The target is a DUF4911 domain-containing protein from Syntrophomonadaceae.

Target sequence: MLKGDIYAKIAPENIDRITRIIEAYENVGIVSTADRKNGLVIIRGTADTYEELKRILLNMPFRVEIVEEK

Starting binder: SALDREKARHFANVAEISRDREAALRREMARLAAGDSGLSPEQLRQRYRTEKARREENMRSVLAENDEVFEERRRQ

A model of the two together, with the target as the first chain:
């Protein structure tokens, strides 16, 4: 099963927060900023961490909109 | 309140994932103990304790920040 990058849209002020949160879990994934002005980030993990990343993203202390690719 | 329930879910989720990440660290240490790592059992125990303590401190800091985010939302 192929696991791609997770694209998410958040308020720009939360980019540093989401980054610190993901980093705190150690080796679960990394965050890259795709568009800081518009709050678009890419969360990169592995096949082994993808489900954990989704659970983390769906339970952040602020709104996270996962952009689904079809 | 809905916000209080959301906060409870957030911290419960953090705890569950943190347990899973710690279990993964223990498995890694067991793998090193079973292999030819060159580390003594005492060295492996110290490596585990140091890494666990570091991870716990980083998470504690982030959780304090997250609590403040929920409090700011309550004020809005």
């Amino acid at each position: 099963m192929l696991k791609g990058d997770i694209y998410a849209k958040i308020a720009p002020e939360n980019i540093d927060r989401i980054t610190r949160i993901i980093e705190a879990y150690e080796n679960v994934g990394i965050v890259s900023t795709a568009d800081r002005k518009n709050g678009l980030v890419i969360i990169r993990g592995t096949a082994d961490t993808y489900e954990e990343l989704k659970r983390i993203l769906l339970n952040m202390p602020f709104r996270v909109e996962i952009v689904e690719e079809k | 309140s809905a916000l209080d329930r959301e906060k409870a879910r957030h911290f419960a989720n953090v705890a569950e994932i943190s347990r899973d990440r710690e279990a993964a660290l223990r498995r890694e240490m067991a793998r090193l103990a079973a292999g030819d790592s060159g580390l003594s059992p005492e060295q492996l125990r110290q490596r585990y304790r140091t890494e666990k303590a570091r991870r716990e401190e980083n998470m504690r800091s982030v959780l304090a920040e997250n609590d403040e985010v929920f409090e700011e939302r309550r004020r809005q």

All structures and outcomes here are computed predictions, not measurements, and real binding may differ.

Problem 1. Met59, in the binder's second helix, rests against target Ala24 and Tyr25. What does p.Met59Trp do?

Solution. The mutant is expected to be a much weaker binder than the starting design, which is kept. Trp59 makes no lasting target contact, probably because its rigid rings cannot fit where flexible methionine does.

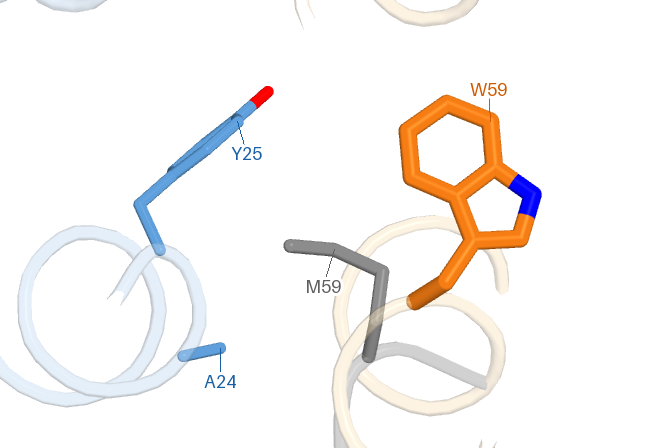
The edit p.Met59Trp beside target Ala24 and Tyr25, with the old side chain gray, the new one orange and target residues blue. Here and below, any dashes link polar atoms that lie close in one sampled model; the text follows the consensus of the predictions, so the two can differ.

Problem 2. Met29, in the binder's first helix, has no stable contact with the target. Does p.Met29Ile matter?

Solution. A weaker binder is expected, so Met29 stays. Ile29 does not engage the target either, and the contacts leave this result unexplained.

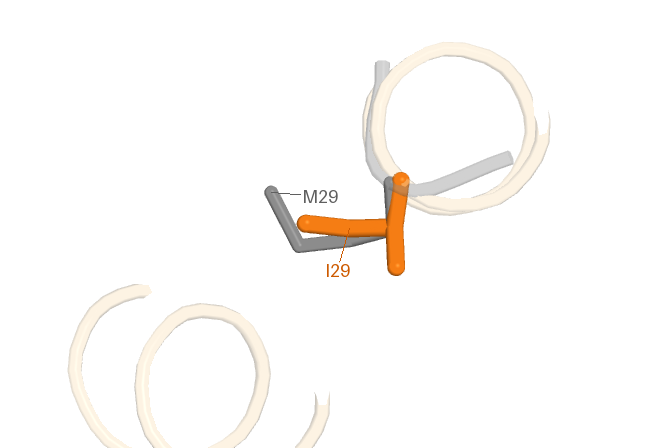
The edit p.Met29Ile, with no target residue near enough to draw.

Problem 3. Binder Arg21, in the first helix, hydrogen-bonds to the backbone of target Tyr25, Glu26 and Asn27, touches Val28 and forms a salt bridge with Glu52. How does p.Arg21His fare?

Solution. This mutant is expected to bind more weakly and is set aside. His21 touches target Tyr25 and hydrogen-bonds to Glu52, but the backbone bonds and salt bridge are gone. Shorter and mostly uncharged, histidine seems unable to serve both sites as arginine does.

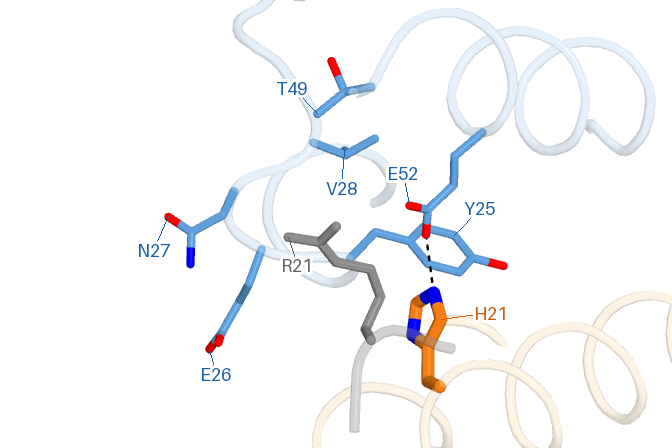
The edit p.Arg21His among target Tyr25, Glu26, Asn27, Val28 and Glu52.

Problem 4. Near the end of the second helix, binder Arg73 hydrogen-bonds to the backbone of target Pro61. What follows from p.Arg73Lys?

Solution. The expectation is a weaker binder, and Arg73 is retained. Lys73 makes the same bond, and binder His10 gains contact with target Met60, so the contacts offer no clear cause. Arginine's broader tip may hold the backbone with better geometry.

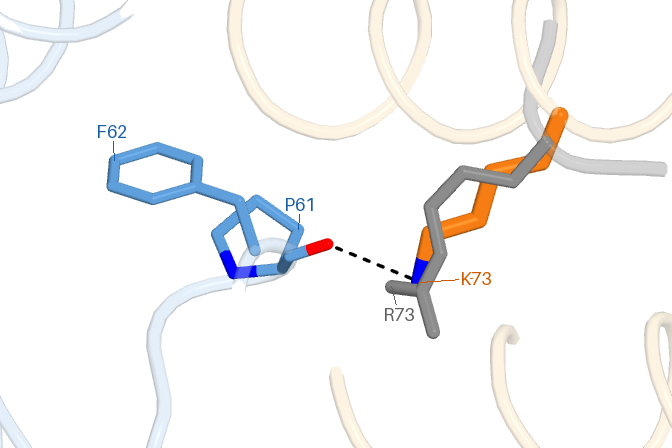
The edit p.Arg73Lys next to target Pro61 and Phe62.

Problem 5. Binder Asn13, in the first helix, hydrogen-bonds to the backbone of target Arg55 and lies against Asn59. What is the effect of p.Asn13Ser?

Solution. It is expected to give a weaker binder and is dropped. Ser13 touches and hydrogen-bonds to target Asn59, while binder Val62 shifts from target Ile21 to Tyr25. The bond to the Arg55 backbone is lost, perhaps because serine is too short.

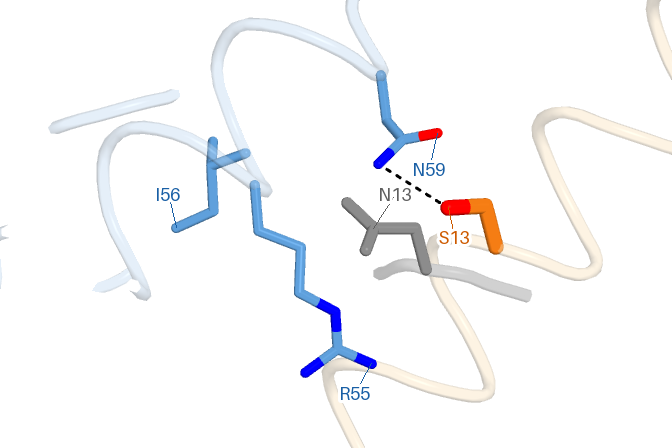
The edit p.Asn13Ser with target Arg55, Ile56 and Asn59.

Problem 6. The same binder Asn13, bonded to the target Arg55 backbone and touching Asn59, now undergoes p.Asn13Asp. What happens?

Solution. Expected binding is weaker, so asparagine remains. Asp13 still touches target Asn59 but loses the backbone bond. Binder Val62 again trades target Ile21 for Tyr25, and binder Glu65 picks up Ile21. Aspartate has the length but no hydrogen to donate, so the two mutants together suggest that both reach and a donor matter.

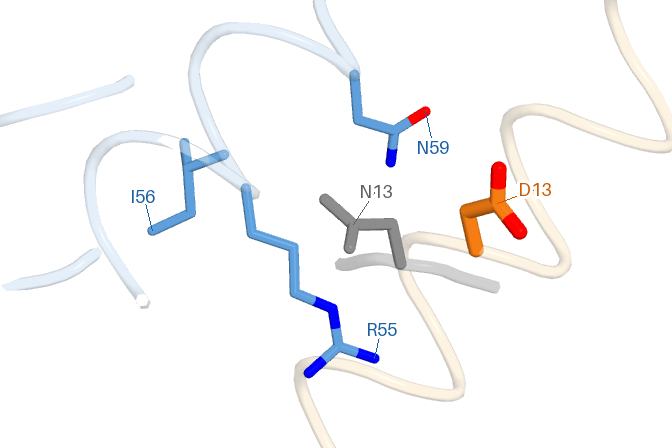
The edit p.Asn13Asp with target Arg55, Ile56 and Asn59.

Problem 7. Binder Arg21 links the target backbone from Tyr25 to Asn27 with Glu52. What comes of p.Arg21Tyr?

Solution. A far weaker binder is expected, and the edit is discarded. The mutant cannot be placed reliably on the target, so its contacts are unknown. A bulky neutral ring presumably cannot replace arginine's charge and several hydrogen bond donors.

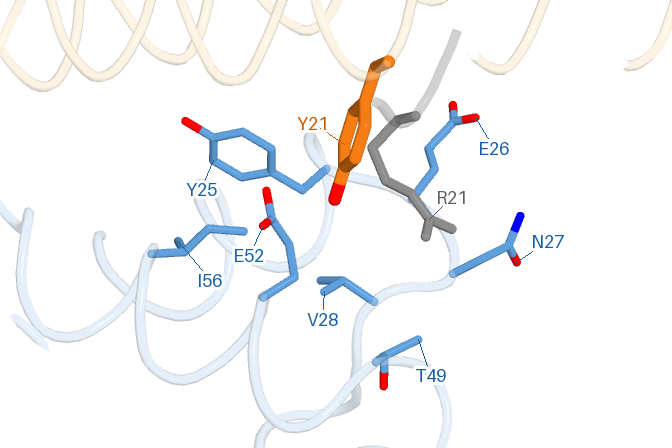
The edit p.Arg21Tyr with target residues including Tyr25, Glu26, Asn27 and Glu52.

Problem 8. Binder Met59 touches target Ala24 and Tyr25, and binder Arg73 bonds to the target Pro61 backbone. How do p.Met59Ile and p.Arg73Gly fare together?

Solution. The double mutant is expected to be a weaker binder, and neither edit is kept. Ile59 touches only Tyr25, and Gly73 lets go of the target. Binder Asn58 gains a bond to the target Ala24 backbone, and binder Val62 and Glu65 reach target Tyr25 and Ile21, respectively. The lost contacts or glycine's tendency to loosen helices could be responsible, but the edits' effects cannot be separated.

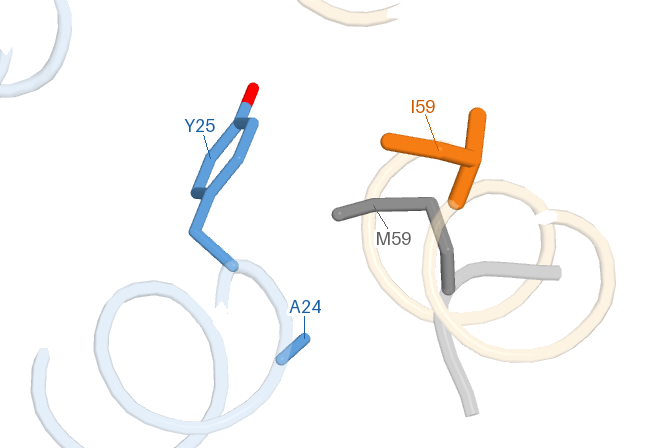
The edit p.Met59Ile beside target Ala24 and Tyr25.

Problem 9. The binder's own Arg55, in its second helix, leans against target Glu26. What does p.Arg55Ile bring?

Solution. This mutant is expected to be a stronger binder and becomes the best design so far. Ile55 has no persistent target contact, but the interface adjusts. Binder His10 touches target Met60 and bonds to its backbone, binder Ile17 moves from target Ile56 to Glu52, and binder Arg21 gives up its bond to the target Glu26 backbone. Binder Glu51 also no longer sits near Glu26, so the benefit may be indirect, partly from reduced repulsion between these acids.

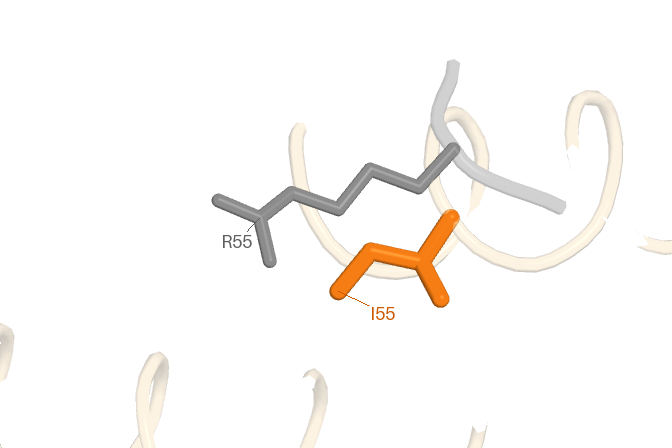
The edit p.Arg55Ile, with the old binder superimposed on the new pose and no target residue near enough to draw.

Problem 10. Binder Glu65, in the second helix, now lies against target Arg20 and Ile21 and forms a salt bridge with Arg20. What results from p.Glu65Leu?

Solution. A stronger binder is expected, and Leu65 joins Ile55 in the best design so far. Leucine touches both residues without the salt bridge. Covering Ile21 and the hydrocarbon stem of Arg20 is apparently worth more here than pairing charges.

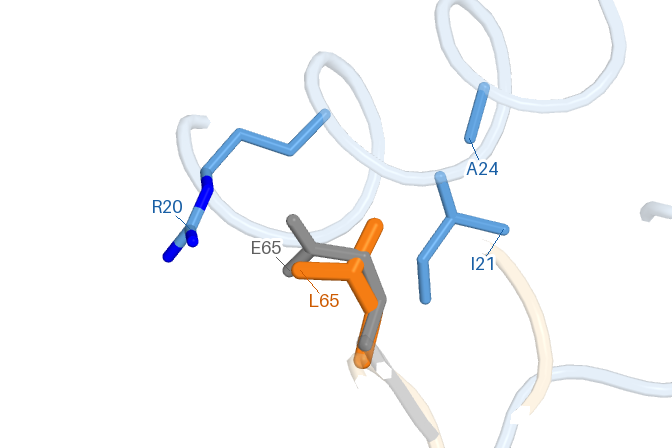
The edit p.Glu65Leu facing target Arg20, Ile21 and Ala24.

Problem 11. With binder Leu65 resting on target Arg20 and Ile21, how does p.Leu65Met compare?

Solution. It is expected to make a weaker binder, so leucine stays. Met65 has the same partners, so contacts alone do not explain the difference. Leucine's branched shape may fit more snugly, with less flexibility to lose.

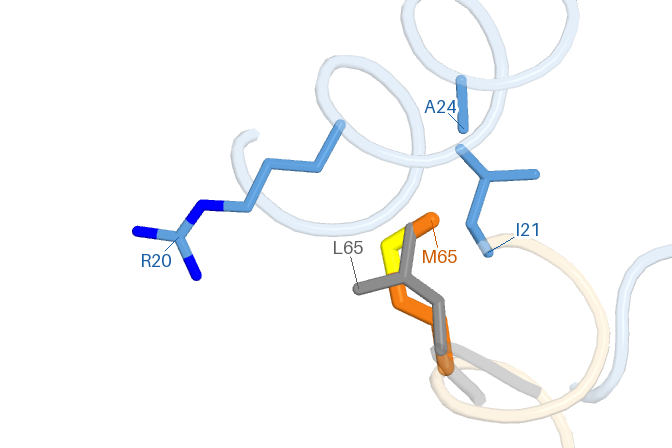
The edit p.Leu65Met facing target Arg20, Ile21 and Ala24.

Problem 12. In the best design so far, Glu68 of the second helix forms a salt bridge with target Arg20. What does p.Glu68Asp do?

Solution. The mutant is expected to bind about equally well, and Glu68 is left in place. The shorter Asp68 has no regular target contact, which suggests that this salt bridge contributes little.

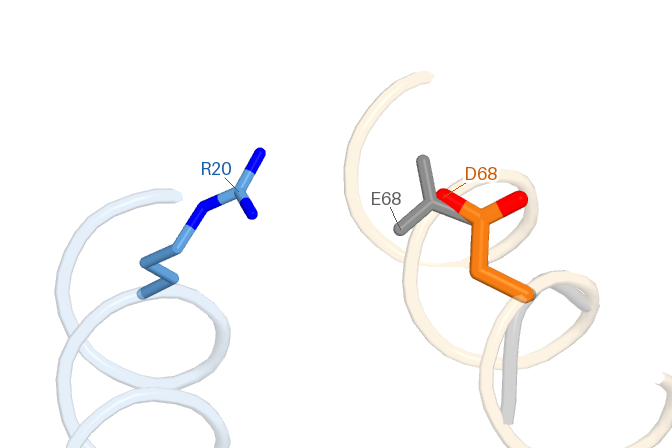
The edit p.Glu68Asp near target Arg20.

Problem 13. Binder Asn58, in the second helix, hydrogen-bonds to target Glu26, a loop residue. What is the outcome of p.Asn58Arg?

Solution. A weaker binder is the expected result, and the edit is not adopted. Arg58 lies against Glu26 and forms a salt bridge with it, while binder His10 gains a bond to the target Asn59 backbone. These gains do not explain the decline. Possibly arginine crowds binder Arg54, which pairs with Glu26 in the starting design.

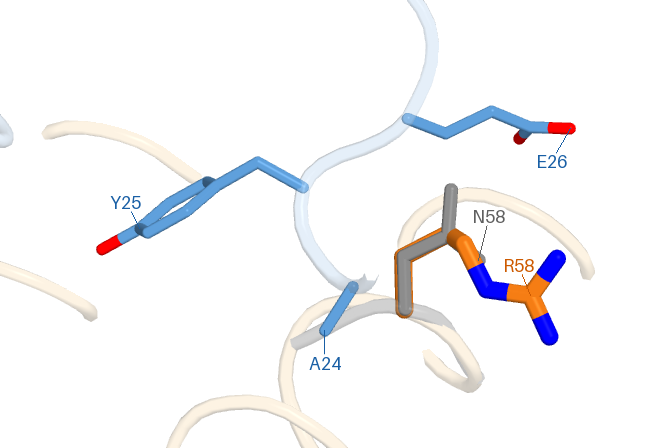
The edit p.Asn58Arg beside target Ala24, Tyr25 and Glu26.

Problem 14. Binder Ser18, in the first helix, has no consistent target contact, while Asn66, in the second, touches target Pro61. What do p.Ser18Phe and p.Asn66Ala do together?

Solution. The pair is expected to yield a stronger binder, and both edits enter the best design so far. Phe18 meets target Tyr25, which binder Met59 releases, and Ala66 still touches Pro61. Binder His10 rearranges its hydrogen bonds at target Asn59 and Met60 and reaches Pro61, while binder Ile17 gains target Arg55. Aromatic contact with Tyr25 may help, as may a small, helix-favoring residue beside proline, but neither edit is tested alone.

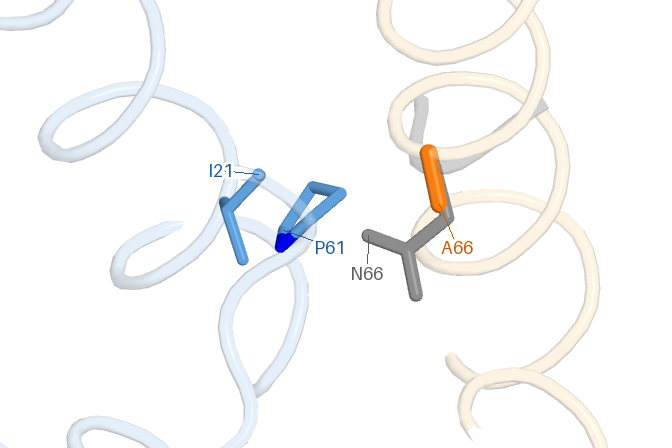
The edit p.Asn66Ala with target Ile21 and Pro61.

Problem 15. Along the second helix, binder Val62 touches target Ala24 and Tyr25, and binder Leu65 touches target Arg20 and Ile21. What happens with p.Val62Met and p.Leu65Lys?

Solution. This mutant is expected to be a much weaker binder, and both edits are dropped. Met62 contacts Ile21 and Tyr25, and Lys65 moves to Ala24. Binder Asn58 loses its bond to target Glu26, and binder Ala66 parts from target Pro61. Extra bulk at 62, a positive charge near target Arg20, or both may displace the helix.

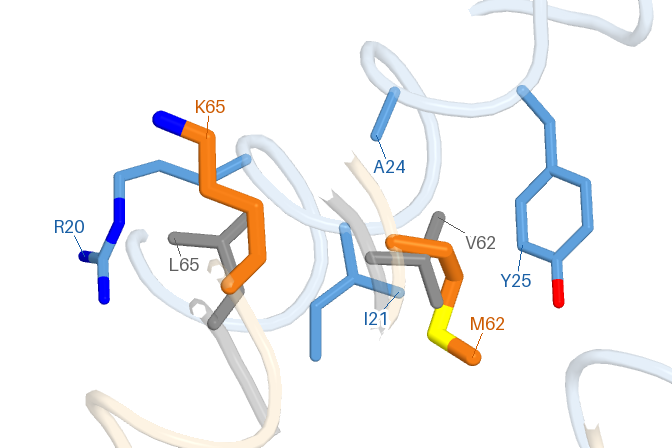
The edits p.Val62Met and p.Leu65Lys with target Arg20, Ile21, Ala24 and Tyr25.

Problem 16. Binder Arg21 now lies against target Tyr25 and Glu52, bonding to the backbone of the former and forming a salt bridge with the latter. How does p.Arg21Val fare?

Solution. The expectation is a far weaker binder, so Arg21 stays. No trustworthy arrangement of the complex emerges. Like histidine and tyrosine, valine lacks arginine's combination of reach and positive charge, which probably anchors this helix.

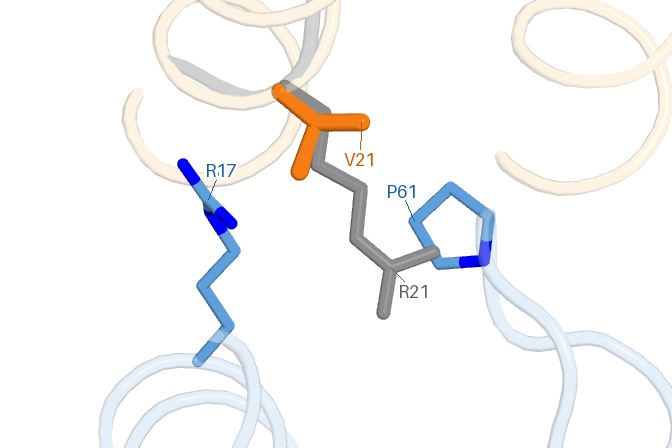
The edit p.Arg21Val with target Arg17 and Pro61, the old binder superimposed on the new pose.

The best design overall carries p.Ser18Phe, p.Arg55Ile, p.Glu65Leu and p.Asn66Ala, and is expected to be a much stronger binder than the starting design.

Final binder: SALDREKARHFANVAEIFRDREAALRREMARLAAGDSGLSPEQLRQRYRTEKARIEENMRSVLALADEVFEERRRQ

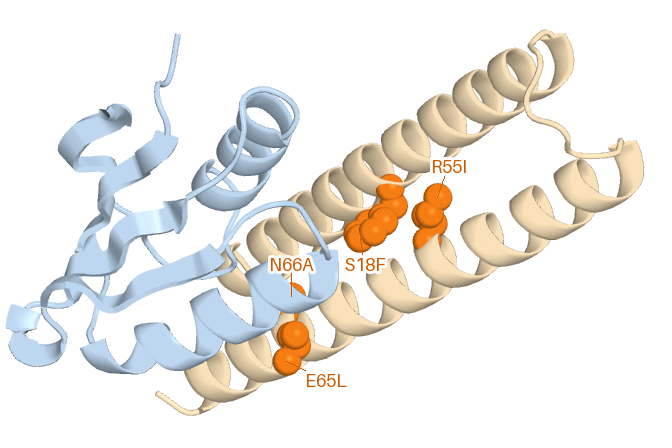
The whole final complex, with the target pale blue, the binder pale orange and side chains that differ from the start as orange spheres.

On the binder's first helix, the predictions favor arginine at 21, joining target Glu52 to the Tyr25 backbone, and asparagine at 13, beside target Asn59. Around them in the confidently modelled interface, binder His10 lies along the target loop from Asn59 to Pro61, binder Ile17 and Asp20 engage target Arg55, and binder Phe18 meets target Tyr25.

On the second helix, they favor a largely nonpolar face: leucine at 65 against target Arg20 and Ile21, valine at 62 against target Ala24 and Tyr25, and binder Ala66, Val69 and Phe70 around target Pro61. Polar residues flank it, with binder Arg54 and Asn58 holding target Glu26 and binder Arg73 bonding to the Pro61 backbone. At binder position 55, isoleucine is preferred to arginine.

The predictions argue most strongly against replacing binder Arg21, placing tryptophan at 59, or combining methionine at 62 with lysine at 65. They also disfavor seemingly mild swaps at 13, 29, 65 and 73, and positions 58, 65 and 68 suggest that a salt bridge alone is a poor reason to choose a residue for this surface.